A site made of exposed β-strand edges, nonpolar side chains and scattered charges poses a mixed chemical problem: a binder has to cover greasy surface while finding partners for the polar groups it takes out of water. Here that site belongs to the autoproteolytic subunit of translesion error-prone DNA polymerase V, and the binder is an 85-residue minibinder.

Target sequence: MKLILYSHAVQAGFPSPADDYKEGSLSLDEHLITHPAATYLARASGDSMQGVGIFDRDLLIVDRSLEPLQNDVVVVAIDGELCCKQLDKNHHCLRSANRHYPPIAIREDQDILIEGVVMASIRYHRPR

Starting binder sequence: GNYFSNRVEIVGISTKYASKKEIAEYLVDEFMKKKMSLVFIKRQLEYIIDDPELIKEVIEAIKKRKGKKKEILLKLLLEIMEENQ

Co-folded model of the target and the binder:
């Protein structure tokens, strides 16, 4: 299914037809999934990432083929569990986006592996 | 601990743009190259265990490999298959 994507969120104060603002048609799966074999869907649990707009039960689109960059939201394997964290390469740690959860240092003696970069999250305002 | 406050559960994989063979080979290759954790591949295998064509492709991909990680992956897959009975 293709949808129209417009280049402006707000009228620029210049009257023009809506077609002048089109960026083209959009297929959501083509827009969101660039590397299919390396992409998976995950459901977030808990409240420690609300500061980056990820809430309990949000759907995460995660791409394992991407090189993790500073401030990326990542899925990480930590001591036998999969968790969602924010990467701080500058301080060699994994942060939550909630002040109640301190950073986790990345050390070679820990079983920590990044299992992908969260490219997008979907929050449903009506149950699906 | 603090790690577990942000747990995630794998709830989907993309089969629209990648064949079952491509997905299976990707999973096995990434695990053998130490780019994928044991917990992650376990969760992936548990998610797909009810797809016999995909599991067949995973088994075929594992058979092409050698060494200790192959044996670890075979043992893990057999345990999941047994538990799914």
């Amino acid at each position: 299914m293709k949808l129209i994507l417009y280049s402006h969120a707000v009228q620029a104060g210049f009257p023009s037809p809506a077609d002048d603002y089109k960026e083209g048609s959009l297929s959501l799966d083509e827009h969101l999934i660039t590397h299919p074999a390396a992409t998976y869907l995950a459901r977030a649990s808990g409240d420690s990432m609300q500061g980056v707009g990820i809430f309990d039960r949000d759907l995460l689109i995660v791409d394992r083929s991407l090189e993790p960059l500073q401030n990326d939201v990542v899925v990480v394997a930590i001591d036998g569990e999969l968790c969602c964290k924010q990467l701080d390469k500058n301080h060699h740690c994994l942060r939550s986006a909630n002040r109640h959860y301190p950073p986790i240092a990345i050390r070679e003696d820990q079983d920590i592996l990044i299992e992908g970069v969260v490219m997008a999250s979907i929050r449903y305002h009506r149950p699906r | 601990g603090n790690y577990f406050s942000n747990r995630v559960e794998i709830v989907g994989i993309s089969t629209k743009y990648a064949s079952k063979k491509e997905i299976a080979e990707y999973l096995v290759d990434e695990f053998m190259k130490k780019k994928m954790s044991l917990v992650f591949i376990k969760r992936q295998l548990e998610y797909i265990i009810d797809d016999p064509e995909l599991i067949k492709e995973v088994i075929e991909a594992i058979k092409k490999r050698k060494g200790k990680k192959k044996e670890i992956l075979l043992k893990l897959l057999l345990e999941i298959m047994e538990e799914n009975q």

Every structure and effect described here comes from computational prediction, and none is measured. Each candidate is made from, and compared with, the best design so far, called the incumbent. Edits always refer to the binder.

## Candidate 1: Phe4 and Asn6

The edits are p.Phe4Gly and p.Asn6Asp. Loop residue Phe4 rests against target Glu81, while Asn6, in the binder's strand, hydrogen-bonds to target Ser48 and Cys84 and touches Met49.

Predicted binding is essentially unchanged, so the starting design stays. Gly4 only grazes target Ser45, whereas Asp6 pairs its backbone with target Ser45 and Cys84 and forms a salt bridge with Lys85. The new contacts may simply balance those given up.

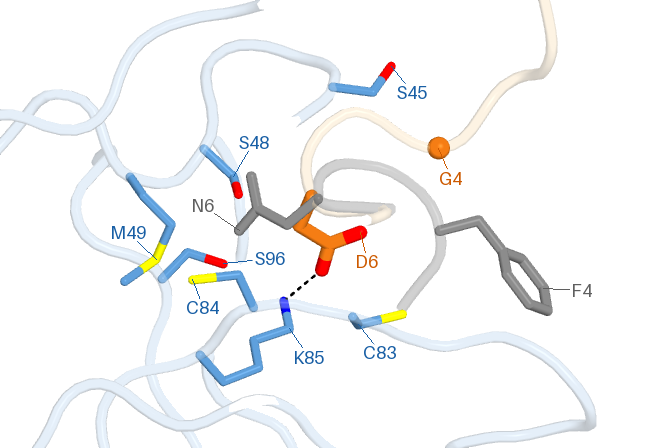
Edits p.Asn6Asp and p.Phe4Gly, with old side chains in gray, new in orange, and target residues including Ser45, Cys84 and Lys85 in blue. In every panel, a dashed line is a polar contact in that particular model; a bond that most other predictions lack is treated as absent in the text.

## Candidate 2: Ile10 and Tyr26

This candidate combines p.Ile10Val with p.Tyr26Ile. Strand residue Ile10 lies against target Tyr40 and Leu82. Tyr26, on the first helix, covers target Ala37 and Ala38 and hydrogen-bonds to Arg64.

The predicted loss is large, and the binder can no longer be placed reliably. Both side chains shrink, and isoleucine lacks tyrosine's hydroxyl, so either edit could be responsible.

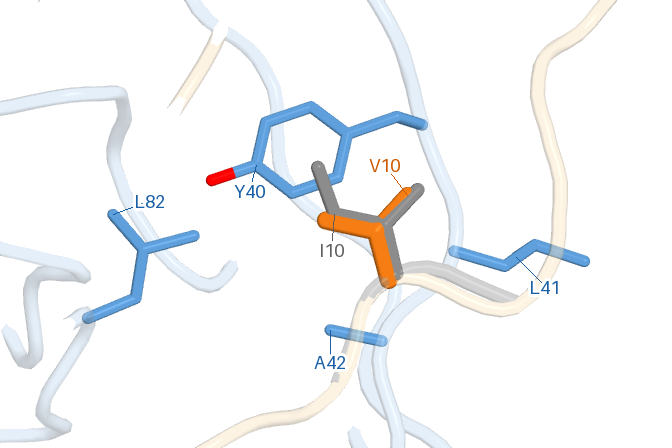
Edit p.Ile10Val with target Tyr40, Leu41, Ala42 and Leu82.

## Candidate 3: Tyr17 and Ser37

Two loop residues change through p.Tyr17Phe and p.Ser37Tyr. Tyr17 hydrogen-bonds to target Asp29 and leans on Pro36; Ser37 hydrogen-bonds to target Glu115 and touches Leu113.

Predicted binding is greatly reduced, with no trustworthy arrangement of the complex. Removing one hydroxyl and moving another onto a bulky ring may deprive the target's carboxylates of partners.

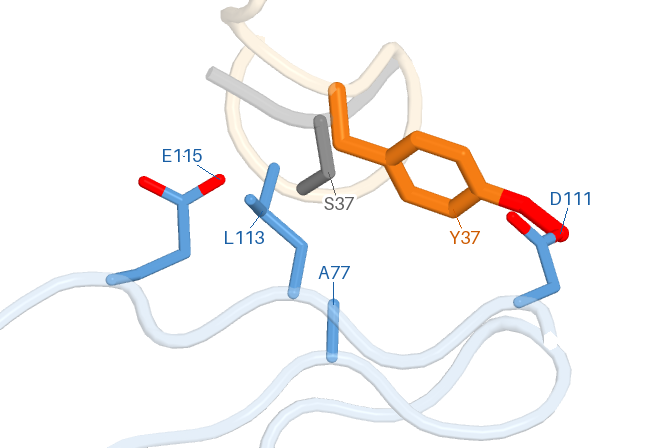
Edit p.Ser37Tyr with target Ala77, Leu113 and Glu115.

## Candidate 4: Asn2 and Asn6

Here p.Asn2Phe alters a loop residue that just brushes target Tyr101, and p.Asn6Val removes the amide beside target Ser48, Met49 and Cys84.

The pair leaves predicted binding about level and is not kept. Phe2 reaches target Pro102, and Val6 makes backbone hydrogen bonds to target Ser48 and Cys84, although binder Val8 loses touch with the latter. The amide appears dispensable, perhaps because the backbone does much of the work.

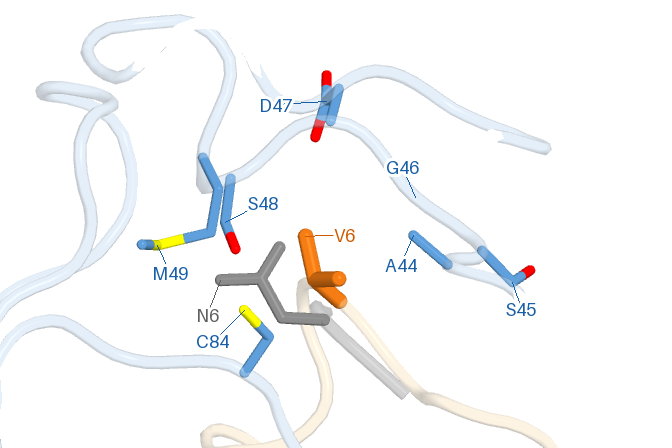
Edit p.Asn6Val with target Ser48, Met49 and Cys84.

## Candidate 5: Glu9 and Phe40

Next come p.Glu9Phe and p.Phe40Asp. Strand residue Glu9 pairs its backbone with target Arg43. Phe40, on the second helix, sits among target Tyr40, Arg64, Leu82 and Glu115.

A large predicted loss follows, and the binding geometry becomes uncertain. A carboxylate in a partly nonpolar site beside a glutamate is a plausible cause, though its effect cannot be separated from that of Phe9.

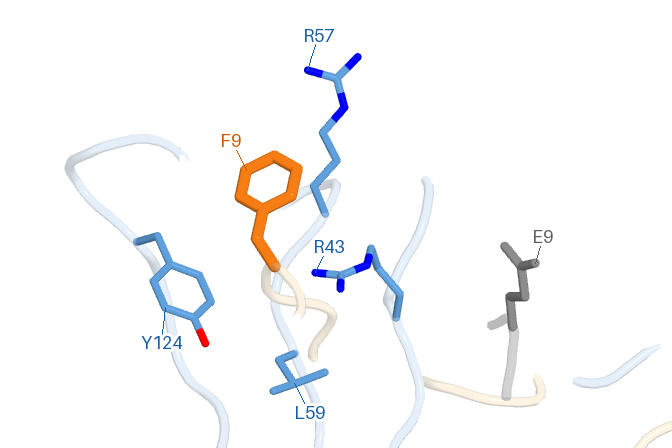
Edit p.Glu9Phe, overlaid on the earlier design's pose, with target Arg43, Arg57, Leu59 and Tyr124.

## Candidate 6: Asn6 and Ile10

The edit p.Asn6Phe replaces the amide by target Ser48, Met49 and Cys84, while p.Ile10Val trims the side chain touching target Tyr40 and Leu82.

Predicted binding is effectively unchanged, and the incumbent stands. Phe6 spreads across target residues including Ala44, Met49 and Ile54. Val10 loses target Leu82, and binder Arg43 loses its salt bridge to target Glu81. Tolerance of Val10 casts suspicion on p.Tyr26Ile in candidate 2, unless Phe6 is compensating here.

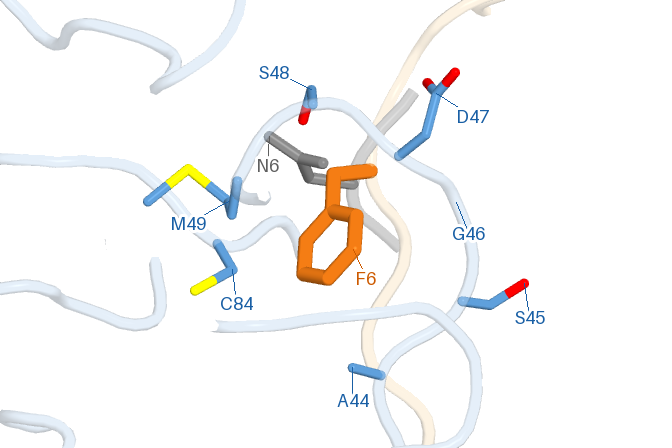
Edit p.Asn6Phe with target Ala44, Ser45, Met49 and Cys84.

## Candidate 7: Phe4 and Ser14

Both p.Phe4Gly and p.Ser14Ala fall in loops. Phe4 contacts target Glu81, and Ser14 skims target Ile33, Pro36 and Thr39.

Predicted binding is improved, making this the incumbent. Gly4 lightly meets target Ser45, Ala14 settles on target Pro36, and binder Tyr17 gains contact with target Ile33. A methyl group probably suits this nonpolar patch better than a hydroxyl. Since p.Phe4Gly also appears in the neutral candidate 1, Ala14 is a tempting explanation, but neither edit is tested alone.

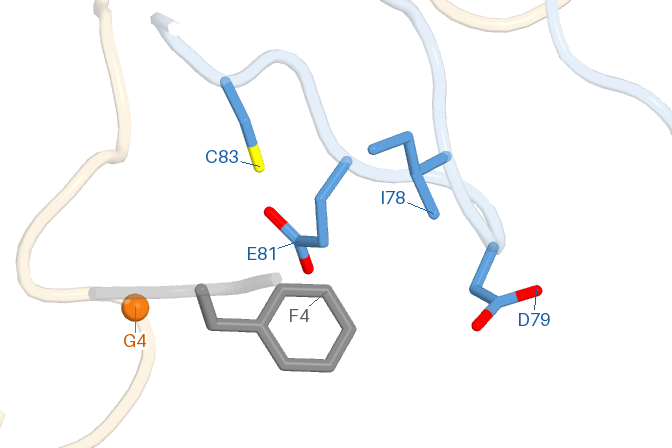
Edit p.Phe4Gly with target Ile78, Asp79, Glu81 and Cys83.

## Candidate 8: Ser5 and Gln44

To this incumbent are added p.Ser5Gly and p.Gln44Met. Loop residue Ser5 hydrogen-bonds to target Tyr101 and pairs its backbone with Asp47. Gln44, on the second helix, scarcely reaches target Tyr40.

The result is a large predicted gain, and both edits carry forward. Gly5 pairs with the backbones of target Asp47 and Ser48, and Met44 lies against target Tyr40. Binder Arg43 gains a hydrogen bond to the backbone of target Gly80, while binder Tyr17 leaves target Ile33. Glycine's flexibility may ease backbone pairing, and methionine may cover the aromatic ring better than a polar amide does.

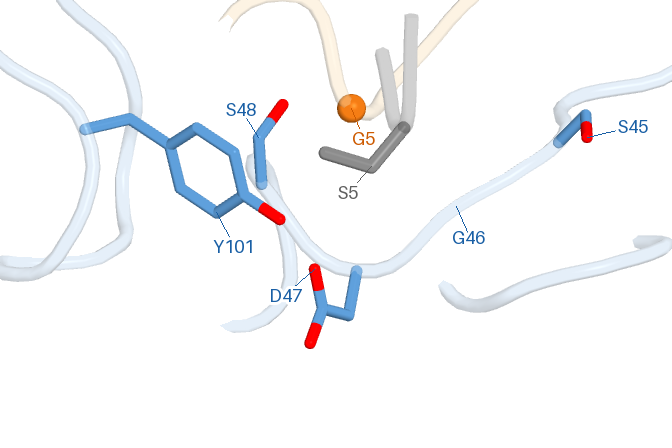
Edit p.Ser5Gly with target Asp47, Ser48 and Tyr101.

## Candidate 9: Arg7 and Glu9

The strand edits p.Arg7His and p.Glu9Asp affect residues whose backbones pair with target Ser45 and Arg43, respectively.

There is no appreciable predicted gain or loss, and neither edit is adopted. Both pairings persist, consistent with these positions contributing mainly through the main chain.

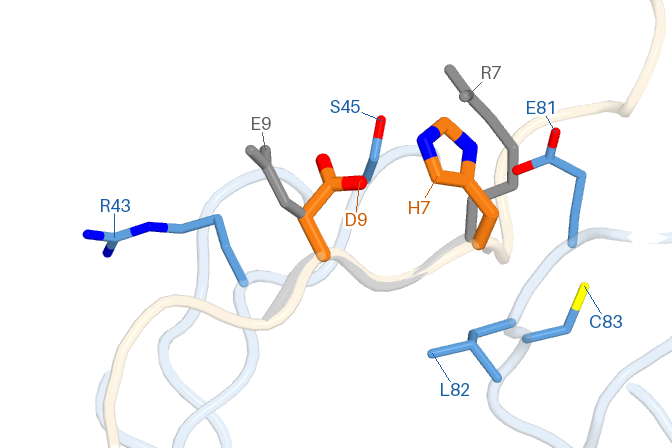
Edits p.Arg7His and p.Glu9Asp with target Arg43, Ser45 and Glu81.

## Candidate 10: Arg7 and Tyr17

With p.Arg7Pro, a ring enters the strand opposite target Ser45. Alongside it, p.Tyr17Asp replaces the loop tyrosine that engages target Asp29 and Pro36.

Predicted binding is reduced. Pro7 retains backbone bonding to target Ser45. Asp17 still touches target Pro36 but puts a negative charge near Asp29 in place of a hydrogen bond. Repulsion is a likely contributor, although proline could also strain the strand.

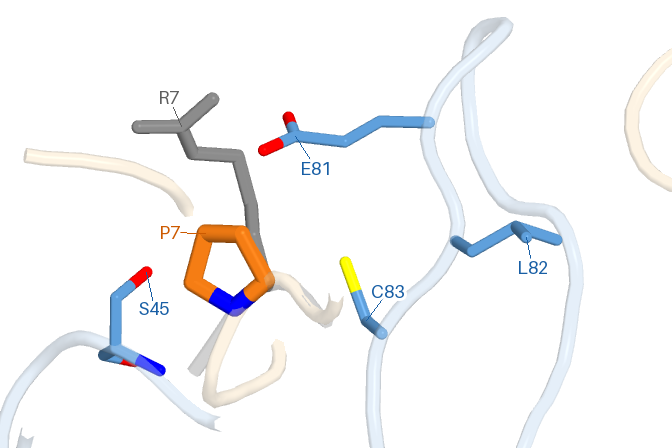
Edit p.Arg7Pro with target Ser45, Glu81, Leu82 and Cys83.

## Candidate 11: Tyr3 and Asn6

This candidate carries p.Tyr3Phe and p.Asn6Asp. In the incumbent, loop residue Tyr3 grazes target Lys85 and Pro102, while Asn6 bonds through its backbone to target Ser45, Ser48 and Cys84 and touches Met49.

Predicted binding holds about steady, so the incumbent remains. Phe3 meets target Asp79, and Asp6 hydrogen-bonds to target Asp47 and Ser48 while staying paired with Cys84. Those bonds may only repay the cost of stripping water from a carboxylate.

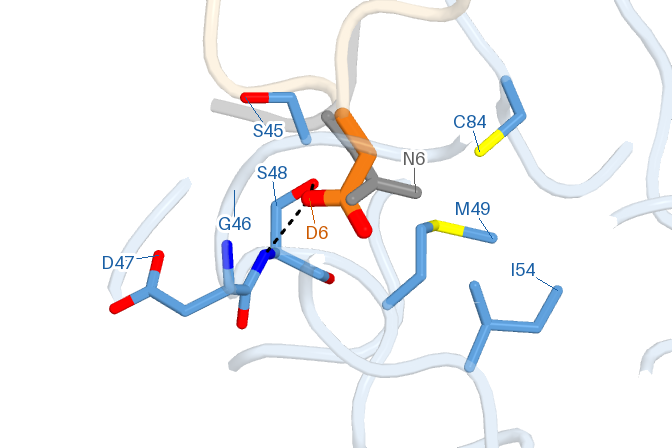
Edit p.Asn6Asp with target Asp47, Ser48, Met49 and Cys84.

## Candidate 12: Asn6 and Tyr26

Now p.Asn6Tyr enlarges the strand residue beside target Met49 and Cys84, and p.Tyr26Gln replaces the ring spanning target Ala37, Ala38 and Arg64.

Together they bring a predicted loss. Tyr6 stays paired with target Ser45 and Cys84, now leaning on Ser48, Cys83, Lys85 and Tyr101. Gln26 keeps only target Ala37, forfeiting the hydrogen bond to Arg64. Given the earlier tolerance at binder position 6, Gln26 is the likelier cause.

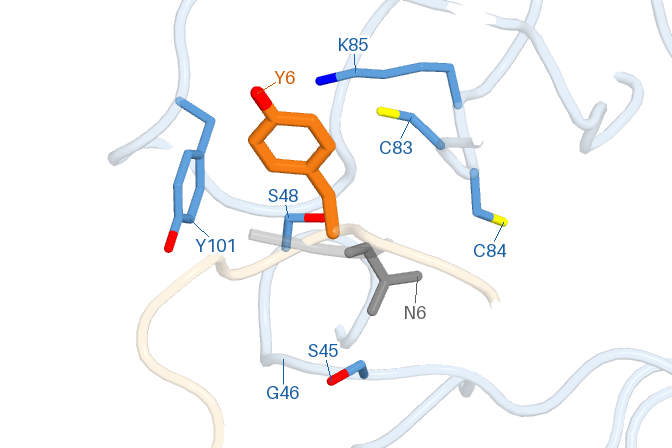
Edit p.Asn6Tyr with target Ser48, Cys83, Lys85 and Tyr101.

## Candidate 13: Arg7 and Val11

The strand receives p.Arg7Glu and p.Val11Leu. Arg7 pairs with target Ser45; Val11 pairs with target Leu41 and nestles against Leu41, Ala42 and Arg43.

Predicted binding is sharply reduced. The backbone bonds survive, but Glu7 sits near the like-charged target Glu81, and Leu11 loses its packing against target Leu41. Binder Val39, Arg43 and Met44 also lose contacts with target Ala77, Gly80 and Tyr40, respectively. Repulsion, a poorer fit, or both may unsettle the second helix.

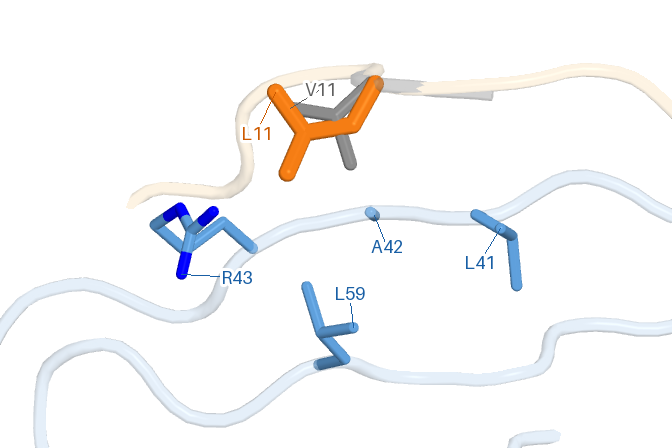
Edit p.Val11Leu with target Leu41, Ala42, Arg43 and Leu59.

## Candidate 14: Val8 and Ile23

The edits are p.Val8Gln and p.Ile23Phe. Strand residue Val8 nests among target Ala42, Val75, Leu82 and Cys84, while Ile23, on the first helix, hardly meets target Ala37.

This gives a large predicted loss. Phe23 now rests on target Ala37. Gln8 remains paired with target Leu82 but gives up Ala42 and Val75. A polar amide probably fits this hydrophobic pocket poorly, though the bulkier Phe23 could contribute.

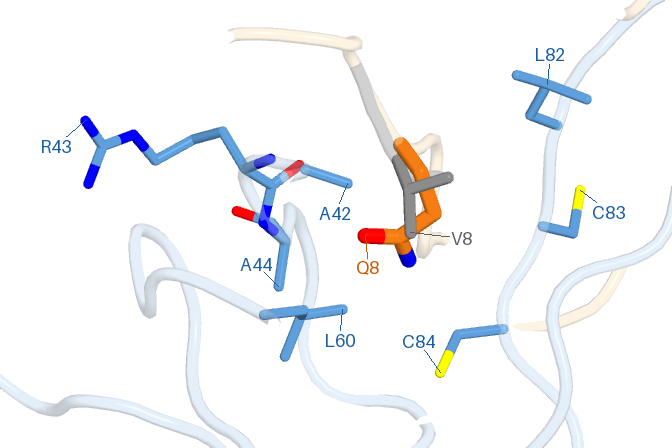
Edit p.Val8Gln with target Ala42, Leu82, Cys83 and Cys84.

## Candidate 15: Ala18 and Met36

In the loops, p.Ala18Trp enlarges a residue touching target Pro36 and Ala37, and p.Met36Leu reshapes one lying along target Arg64.

Predicted binding is much reduced. Leu36 keeps its contact, but Trp18 retains only target Ala37, and binder Tyr17 no longer lies snugly against target Asp29. Tryptophan may be too large for this spot, although such modest contact changes do not fully explain the size of the effect.

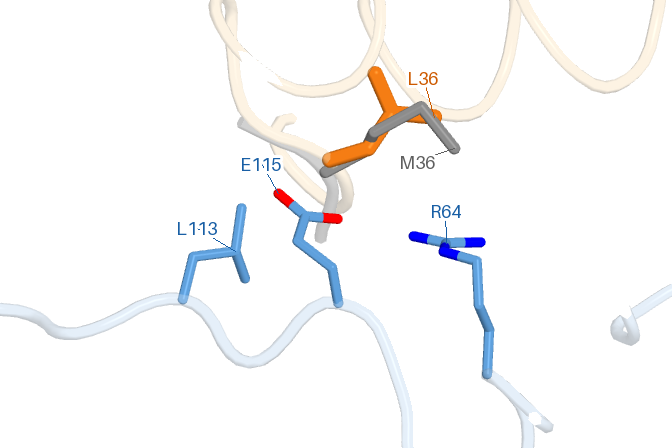
Edit p.Met36Leu with target Arg64, Leu113 and Glu115.

## Candidate 16: Tyr26 and Met36

Both p.Tyr26Lys and p.Met36Val alter neighbours of target Arg64. Met36 lies against it, and Tyr26 hydrogen-bonds to it while covering target Ala37 and Ala38.

The outcome is a predicted loss. Val36 still contacts target Arg64, but Lys26 merely brushes Ala37. Binder Ala14 gains target Ile33 and Thr39, while binder Tyr17 loses target Asp29 and Pro36. Removing the ring may let that loop shift, and lysine is an unpromising partner for arginine.

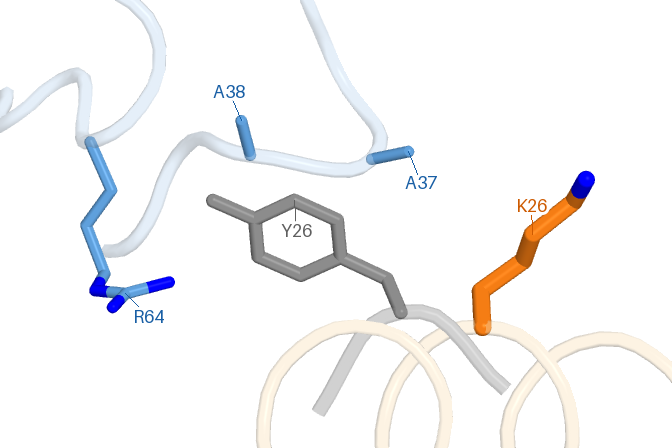
Edit p.Tyr26Lys with target Ala37, Ala38 and Arg64.

## What the predictions favor

The best design is candidate 8, which carries p.Phe4Gly, p.Ser5Gly, p.Ser14Ala and p.Gln44Met and shows a large predicted gain over the start.

Final binder sequence: GNYGGNRVEIVGIATKYASKKEIAEYLVDEFMKKKMSLVFIKRMLEYIIDDPELIKEVIEAIKKRKGKKKEILLKLLLEIMEENQ

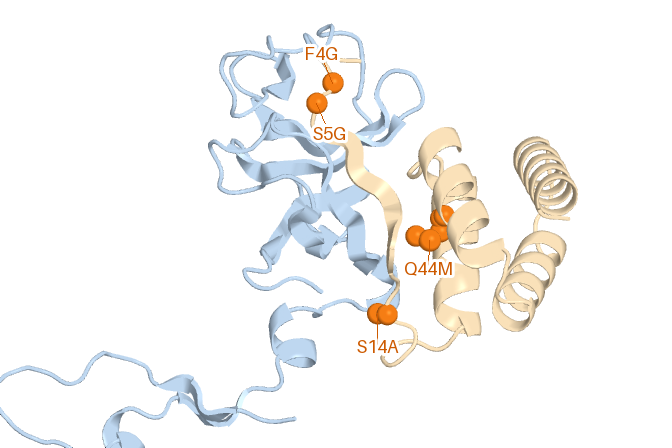
The final complex, with the target in pale blue, the binder in pale orange, and side chains that differ from the start as orange spheres.

The predictions favor a binder strand whose backbone pairs with target Leu41, Arg43 and Ser45 on one side and Leu82 and Cys84 on the other. Compact hydrophobic side chains at binder Val8, Ile10 and Val11 accompany that pairing. Binder position 6 accepts varied chemistry without clear benefit, and positions 7 and 9 tolerate histidine and aspartate, respectively.

Around the strand, they favor binder Phe40 against target Tyr40 and Leu82, and binder Tyr17, Tyr26 and Ser37 as hydrogen-bond partners for target Asp29, Arg64 and Glu115, respectively. The predicted gains come at the margins, with glycines at binder positions 4 and 5 and nonpolar side chains at 14 and 44, facing target Pro36 and Tyr40.

Because the edits come in pairs, each positional preference is an inference. With that caution, the predictions argue against acidic residues at binder positions 7, 17 and 40, a polar side chain at 8, bulky rings at 18 or 37, and loss of the tyrosine at 26.